Client: The target is a MarR family transcriptional regulator from Halobacteria.

Target sequence: MAGITDPRPPLPEWIRECYDLLCSHADPPDNGKAAVQVIEYDDATDVLLSDSELALEQRDVEYALTRLLERGYFYEVEGELRVTSPEEQC

Starting minibinder: SMSREELERKLESILNKVKERFEKGLISEEKFDSLMQIIEDLAKYGLDDVKAQAVVNYLYEYFKQQ

The two are predicted to dock like this:
Amino acid sequence: MAGITDPRPPLPEWIRECYDLLCSHADPPDNGKAAVQVIEYDDATDVLLSDSELALEQRDVEYALTRLLERGYFYEVEGELRVTSPEEQC
Amino acid sequence: SMSREELERKLESILNKVKERFEKGLISEEKFDSLMQIIEDLAKYGLDDVKAQAVVNYLYEYFKQQ
Repeated sequence: MAGITDPRPPLPEWIRECYDLLCSHADPPDNGKAAVQVIEYDDATDVLLSDSELALEQRDVEYALTRLLERGYFYEVEGELRVTSPEEQC
Repeated sequence: SMSREELERKLESILNKVKERFEKGLISEEKFDSLMQIIEDLAKYGLDDVKAQAVVNYLYEYFKQQ
């Protein structure tokens, strides 16, 4: 932590929780498709909608995913969200 | 927003730093492969997208701290 800071704008706590949940469900690197953790956009939506602790509606899910993409936590290739982290784990 | 030329320069800087750190044994092979995939995706799909600029800037600043 000391000497290295995440330059990305901070996320609201509930959106950080969305990010953490998605990373836990993402396919690992070396998934036969890409060398990064991946999750299909539609699967990400389902994961977030299904989590009883988050209790999100569709509008909330769309907002969270938009913010995560806008702030560089994921990038999208052909309907697939790919994790941007340079760290050894998400 | 950044020009395409500036984005390409930042990607080149990121690439060079990633290679340097890998050669020094500071990045695992798995993470090196992941970072190379990300750089390739950004170069191929993302440089014209404002969201992709966020990723380029993030990685550029991250690796400057290294």

Consultant: All structures here are computed models, and the effects on binding are predicted from them, not measured.

Client: What does p.Lys51Arg do in the binder's third helix?

Consultant: It ranks far higher than the start and becomes the reference, the design that further mutations build on. Lys51 only grazes target Leu69, whereas arginine rests against it and forms a salt bridge with target Glu76.

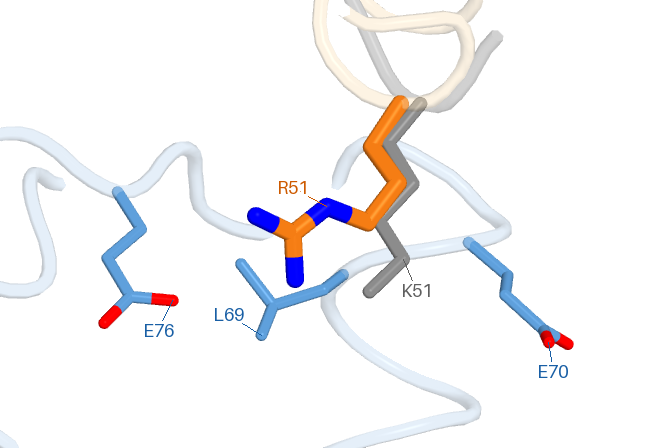
p.Lys51Arg, with the old side chain gray, the new one orange, and target Leu69, Glu70 and Glu76 blue. Each close-up shows one of several predicted models, with close polar atoms joined by dashes; some don't hold up in repeat predictions, and the text doesn't count them.

Client: And p.Val55Tyr, one turn along?

Consultant: This mutant ranks lower than the reference. Valine sits against target Gly72 and Thr84; tyrosine spreads across Gly72 to Tyr75 and hydrogen-bonds to the Thr84 backbone. Binder Lys31 and Tyr58 lose contacts, so the bulky ring may disturb the wider fit.

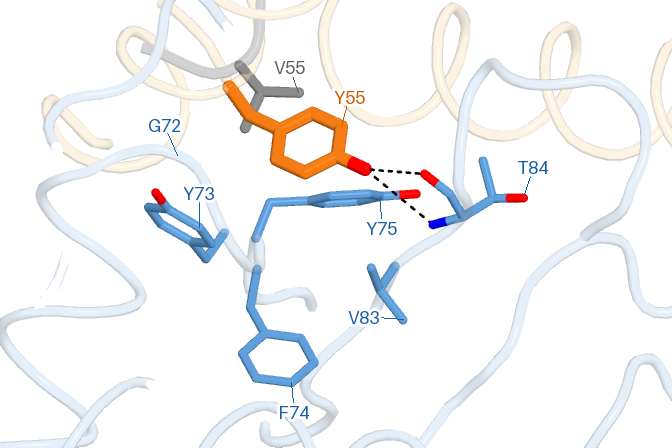
p.Val55Tyr beside target Gly72 to Tyr75 and Thr84.

Client: What about p.Ile38Trp in the second helix?

Consultant: It ranks far lower. Isoleucine nestles against target Val36, Tyr75 and Thr84. Tryptophan also reaches Val83, Ser85 and Pro86, but binder Tyr62 loses its hydrogen bond to target Glu87. The indole is probably too large for this site.

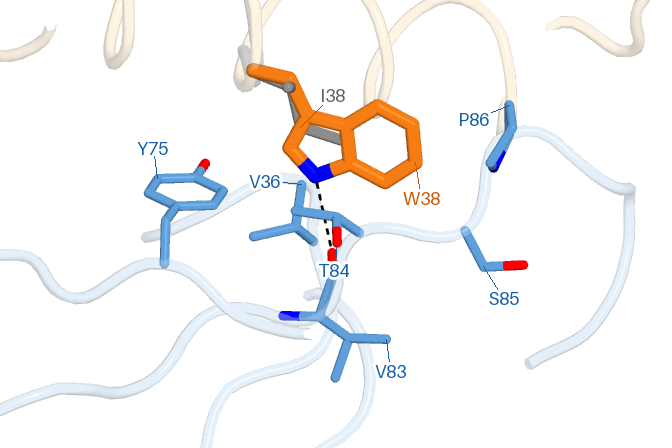
p.Ile38Trp among target Val36, Tyr75 and Val83 to Pro86.

Client: How does p.Arg51Ser compare?

Consultant: It ranks about level, so arginine stays. Serine touches target Leu69 and Tyr75 but lacks the Glu76 salt bridge. That bridge therefore looks dispensable, and the earlier gain may owe more to removing lysine.

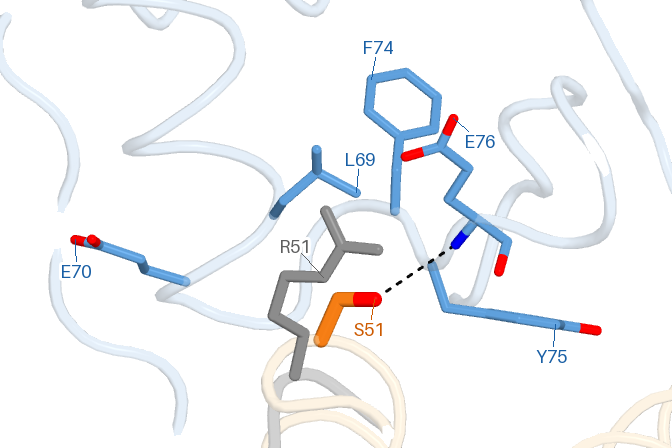
p.Arg51Ser near target Leu69, Tyr75 and Glu76.

Client: And p.Phe63Leu, late in the third helix?

Consultant: Leucine ranks lower. Phenylalanine lies against target Pro86, while leucine finds no lasting contact, and binder Ser28 loses its hydrogen bonding to target Glu88. Aromatic rings pair well with proline, which may help hold this target loop.

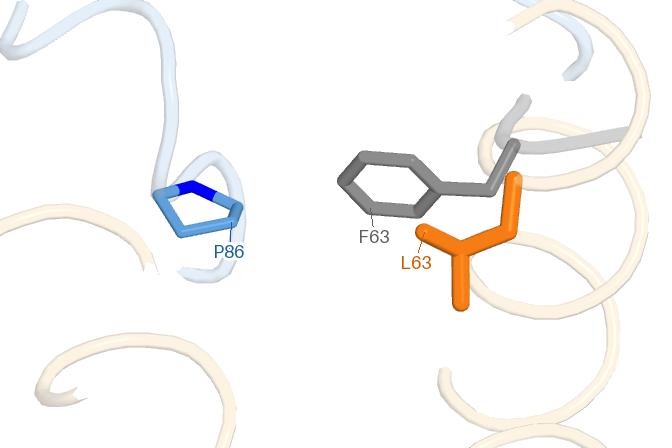
p.Phe63Leu beside target Pro86.

Client: What happens next door with p.Tyr62His?

Consultant: That also ranks lower. Tyrosine touches target Pro86 and hydrogen-bonds to Glu87. Histidine touches both without making the bond, perhaps because it cannot reach as far as the tyrosine hydroxyl.

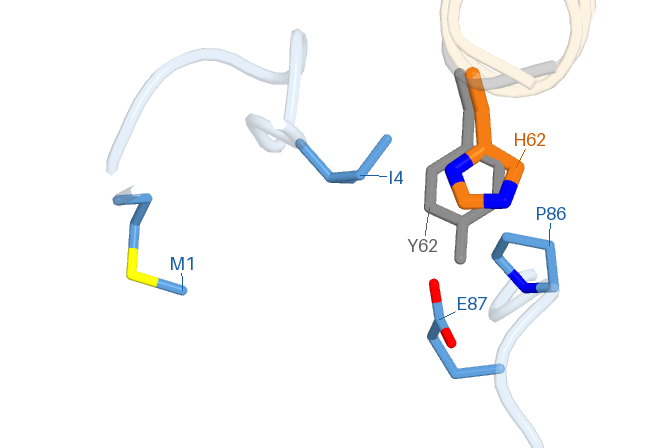
p.Tyr62His with target Pro86 and Glu87.

Client: What about p.Val55Ala together with p.Tyr58Phe?

Consultant: The pair ranks higher and becomes the reference. Alanine only skims the surface that valine occupied. Phenylalanine gives up the hydrogen bond to target Arg8, stays against Pro7, Arg8 and Pro86, and adds Thr84. Binder Leu42 and Leu59 now meet target Tyr75 and Thr84, respectively. The helices may settle more snugly, though neither mutation can be credited alone.

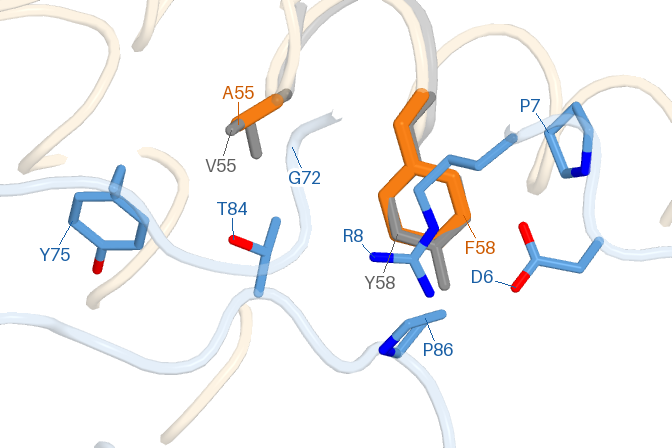
p.Val55Ala and p.Tyr58Phe with target Pro7, Arg8, Gly72, Thr84 and Pro86.

Client: And p.Lys64Ser, near the binder's end?

Consultant: The rank is essentially unchanged. Neither side chain holds a contact with the target, and lysine stays.

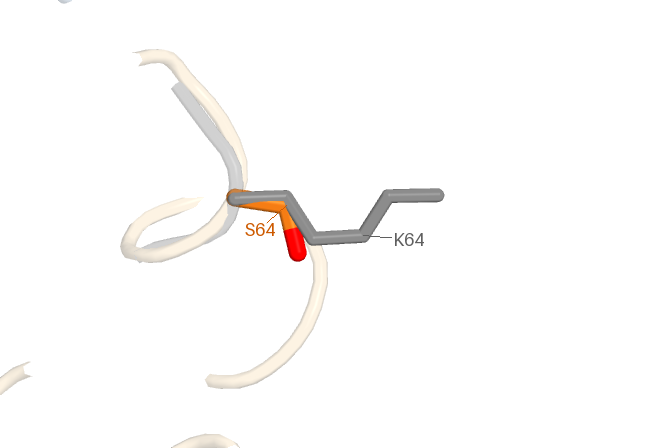
p.Lys64Ser, with no target residue close enough to draw.

Client: How does p.Leu59Tyr fare in the third helix?

Consultant: It roughly ties with the reference and is not kept. Leucine touches target Thr84 and Pro86, while tyrosine retains only Thr84. The position seems to tolerate a ring without profiting from it.

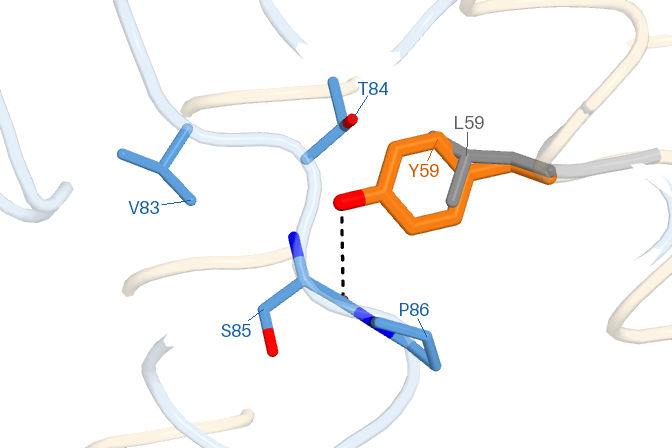
p.Leu59Tyr beside target Val83 to Pro86.

Client: What does p.Ile38Ala do?

Consultant: Alanine ranks lower. It keeps isoleucine's contact with target Tyr75 but loses Val36. A lone methyl group probably leaves this hydrophobic site underfilled.

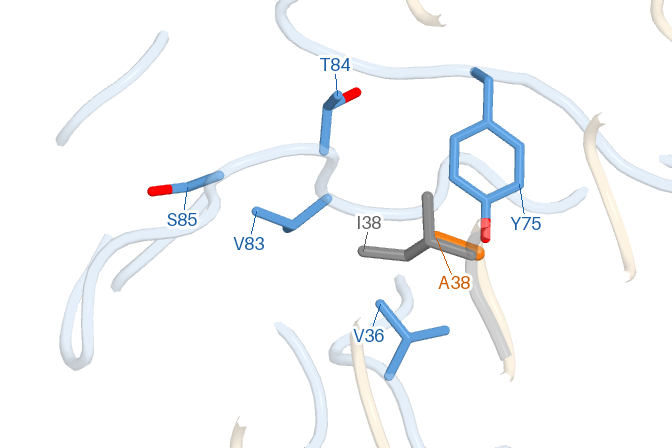
p.Ile38Ala among target Val36, Tyr75 and Thr84.

Client: And p.Lys31Leu, early in the second helix?

Consultant: It ranks about the same, so lysine remains. Lysine hydrogen-bonds to the backbone of target Ser85 and Glu87. Leucine cannot, but still lies along Pro86 to Glu88, suggesting that covering this loop is enough.

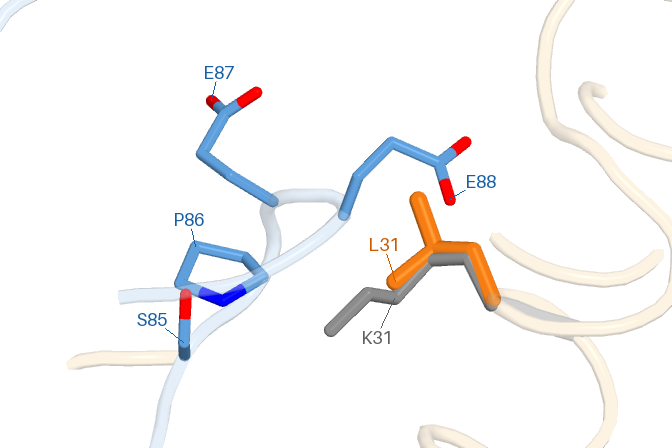
p.Lys31Leu alongside target Ser85 to Glu88.

Client: What comes of p.Phe58Asp?

Consultant: The mutant ranks lower. The ring covers target Pro7, Arg8, Thr84 and Pro86, whereas aspartate merely brushes Arg8, Arg71 and Gly72. A negative charge near those arginines apparently cannot replace broad nonpolar contact.

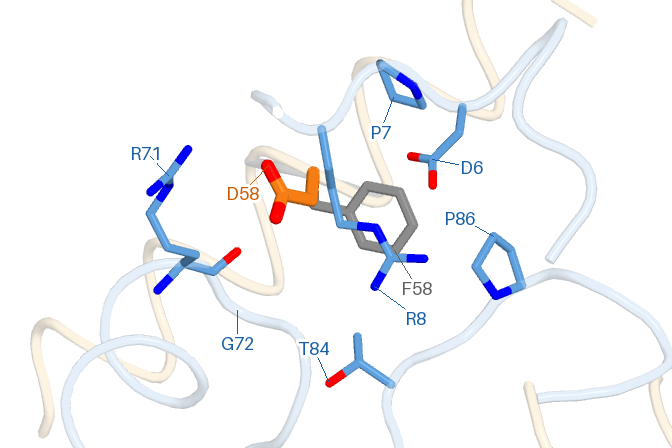
p.Phe58Asp with target Pro7, Arg8, Arg71, Thr84 and Pro86.

Client: And p.Asp33Leu in the second helix?

Consultant: Its rank hardly moves, and aspartate stays. Either residue only grazes target Ala35, so the added hydrophobic surface probably has little to bury against.

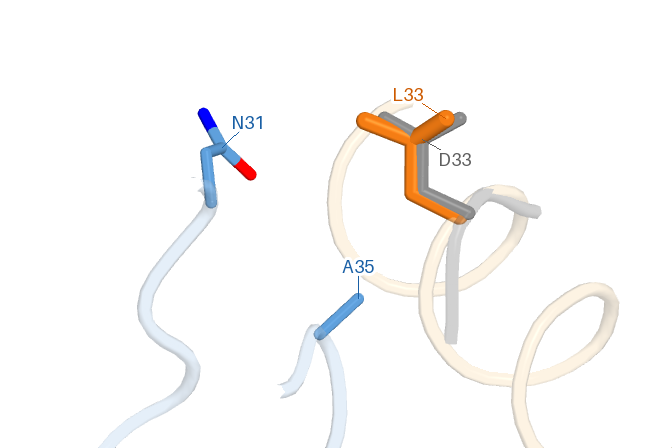
p.Asp33Leu near target Asn31 and Ala35.

Client: What about p.Ile38Leu combined with p.Ala54Leu?

Consultant: Together they rank far lower. Leu38 keeps target Val36 and Tyr75 and adds Thr84. In the third helix, Ala54 lightly touches target Leu69 to Gly72, while Leu54 skims only Leu69 and Glu70. Binder Arg51 loses its salt bridge, and binder Leu59 leaves target Thr84. The new shapes may shift the fit, but the blame cannot be assigned to either mutation.

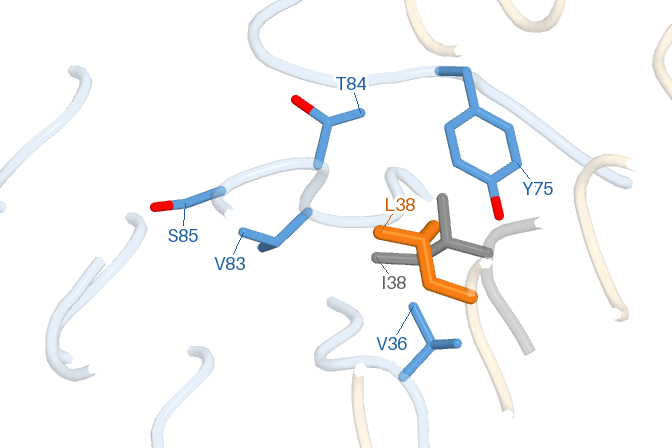
p.Ile38Leu among target Val36, Tyr75 and Thr84.

Client: And p.Gly46Ala, in the loop between those helices?

Consultant: This one ranks higher and becomes the reference. Neither residue steadily touches the target, so contacts do not explain the gain. Alanine might make the loop less flexible.

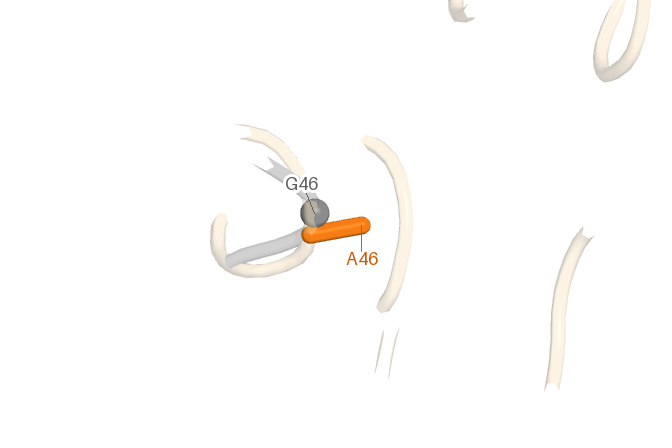
p.Gly46Ala, with no target residue near enough to show.

Client: How does p.Ile38Val compare?

Consultant: It ranks about even, and isoleucine stays. Valine keeps target Tyr75 but loses Val36 and Thr84. Alanine also touches only Tyr75 yet ranks lower, so valine's extra bulk or branching may supply something the contacts miss.

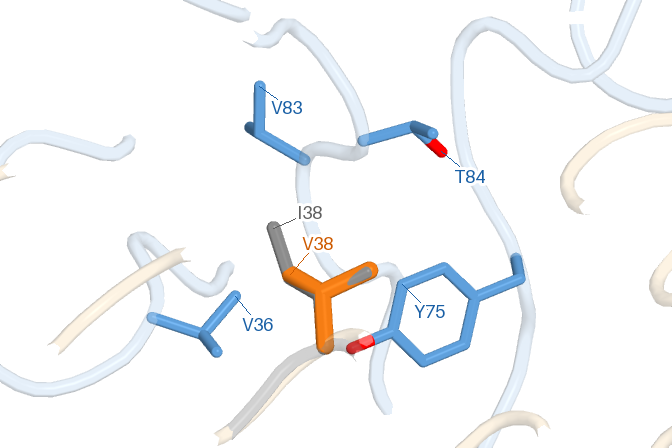
p.Ile38Val with target Val36, Tyr75, Val83 and Thr84.

Client: What about p.Lys31Gln?

Consultant: There is no real change in rank, and it is not adopted. Glutamine hydrogen-bonds to the target backbone at Pro86 instead of Ser85 and Glu87, and still lies against Glu87 and Glu88. As with leucine, the positive charge appears unnecessary.

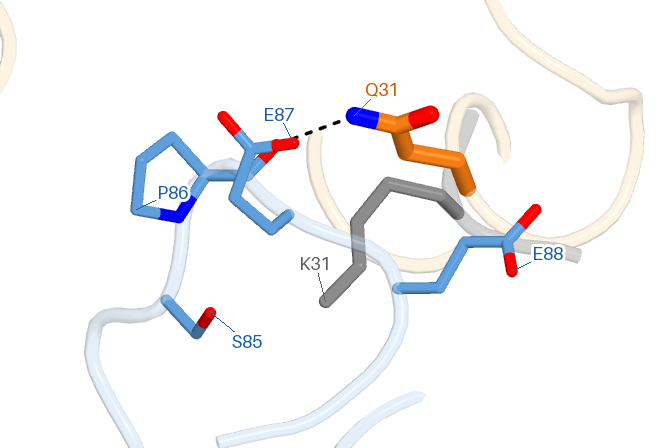
p.Lys31Gln alongside target Ser85 to Glu88.

Client: And p.Tyr62Glu?

Consultant: Glutamate ranks lower. It retains target Pro86 but loses Thr5 and the hydrogen bond to Glu87, placing a negative charge near that acidic residue. Repulsion may contribute, although the histidine mutant suggests that losing tyrosine is costly in itself.

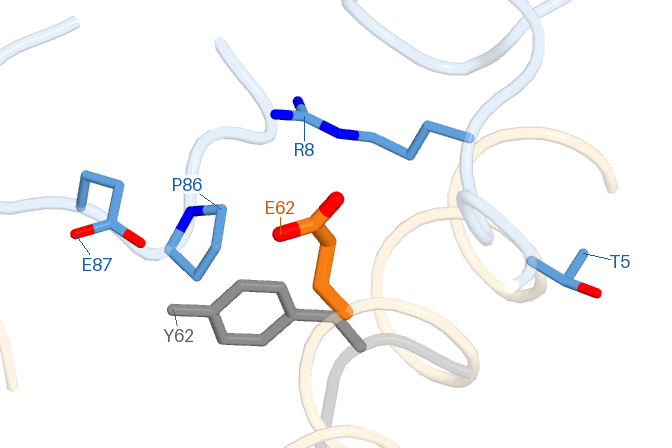
p.Tyr62Glu with target Thr5, Arg8, Pro86 and Glu87.

Client: Which design is best overall?

Consultant: The one carrying p.Gly46Ala, p.Lys51Arg, p.Val55Ala and p.Tyr58Phe. It ranks far higher than the start, and its interface is predicted with confidence.

Final sequence: SMSREELERKLESILNKVKERFEKGLISEEKFDSLMQIIEDLAKYALDDVRAQAAVNFLYEYFKQQ

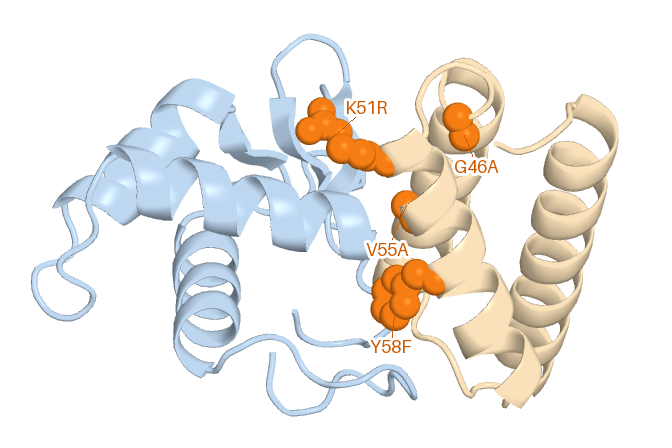
The final complex, with the target pale blue, the binder pale orange and the side chains that differ from the start as orange spheres.

Client: So what does this target want from a binder?

Consultant: The predictions favor a medium, branched hydrophobic residue, isoleucine or valine, at binder position 38 against target Tyr75. Around target Pro86 they favor aromatic rings: binder Phe58, Phe63 and Tyr62, the last also hydrogen-bonding to target Glu87. Elsewhere on the binder, they prefer arginine or serine to lysine at 51, alanine at 46, and alanine at 55 when paired with Phe58. Binder Asp41 forms a salt bridge with target Arg82 in both the starting and final designs, but its importance is untested.

Binder positions 31, 33, 59 and 64 tolerate the substitutions tried. The predictions disfavor tryptophan or alanine at 38, tyrosine at 55, leucines at 38 and 54 together, acidic residues at 58 or 62, histidine at 62 and leucine at 63. A side chain that fits appears to matter more than one that touches more of the target.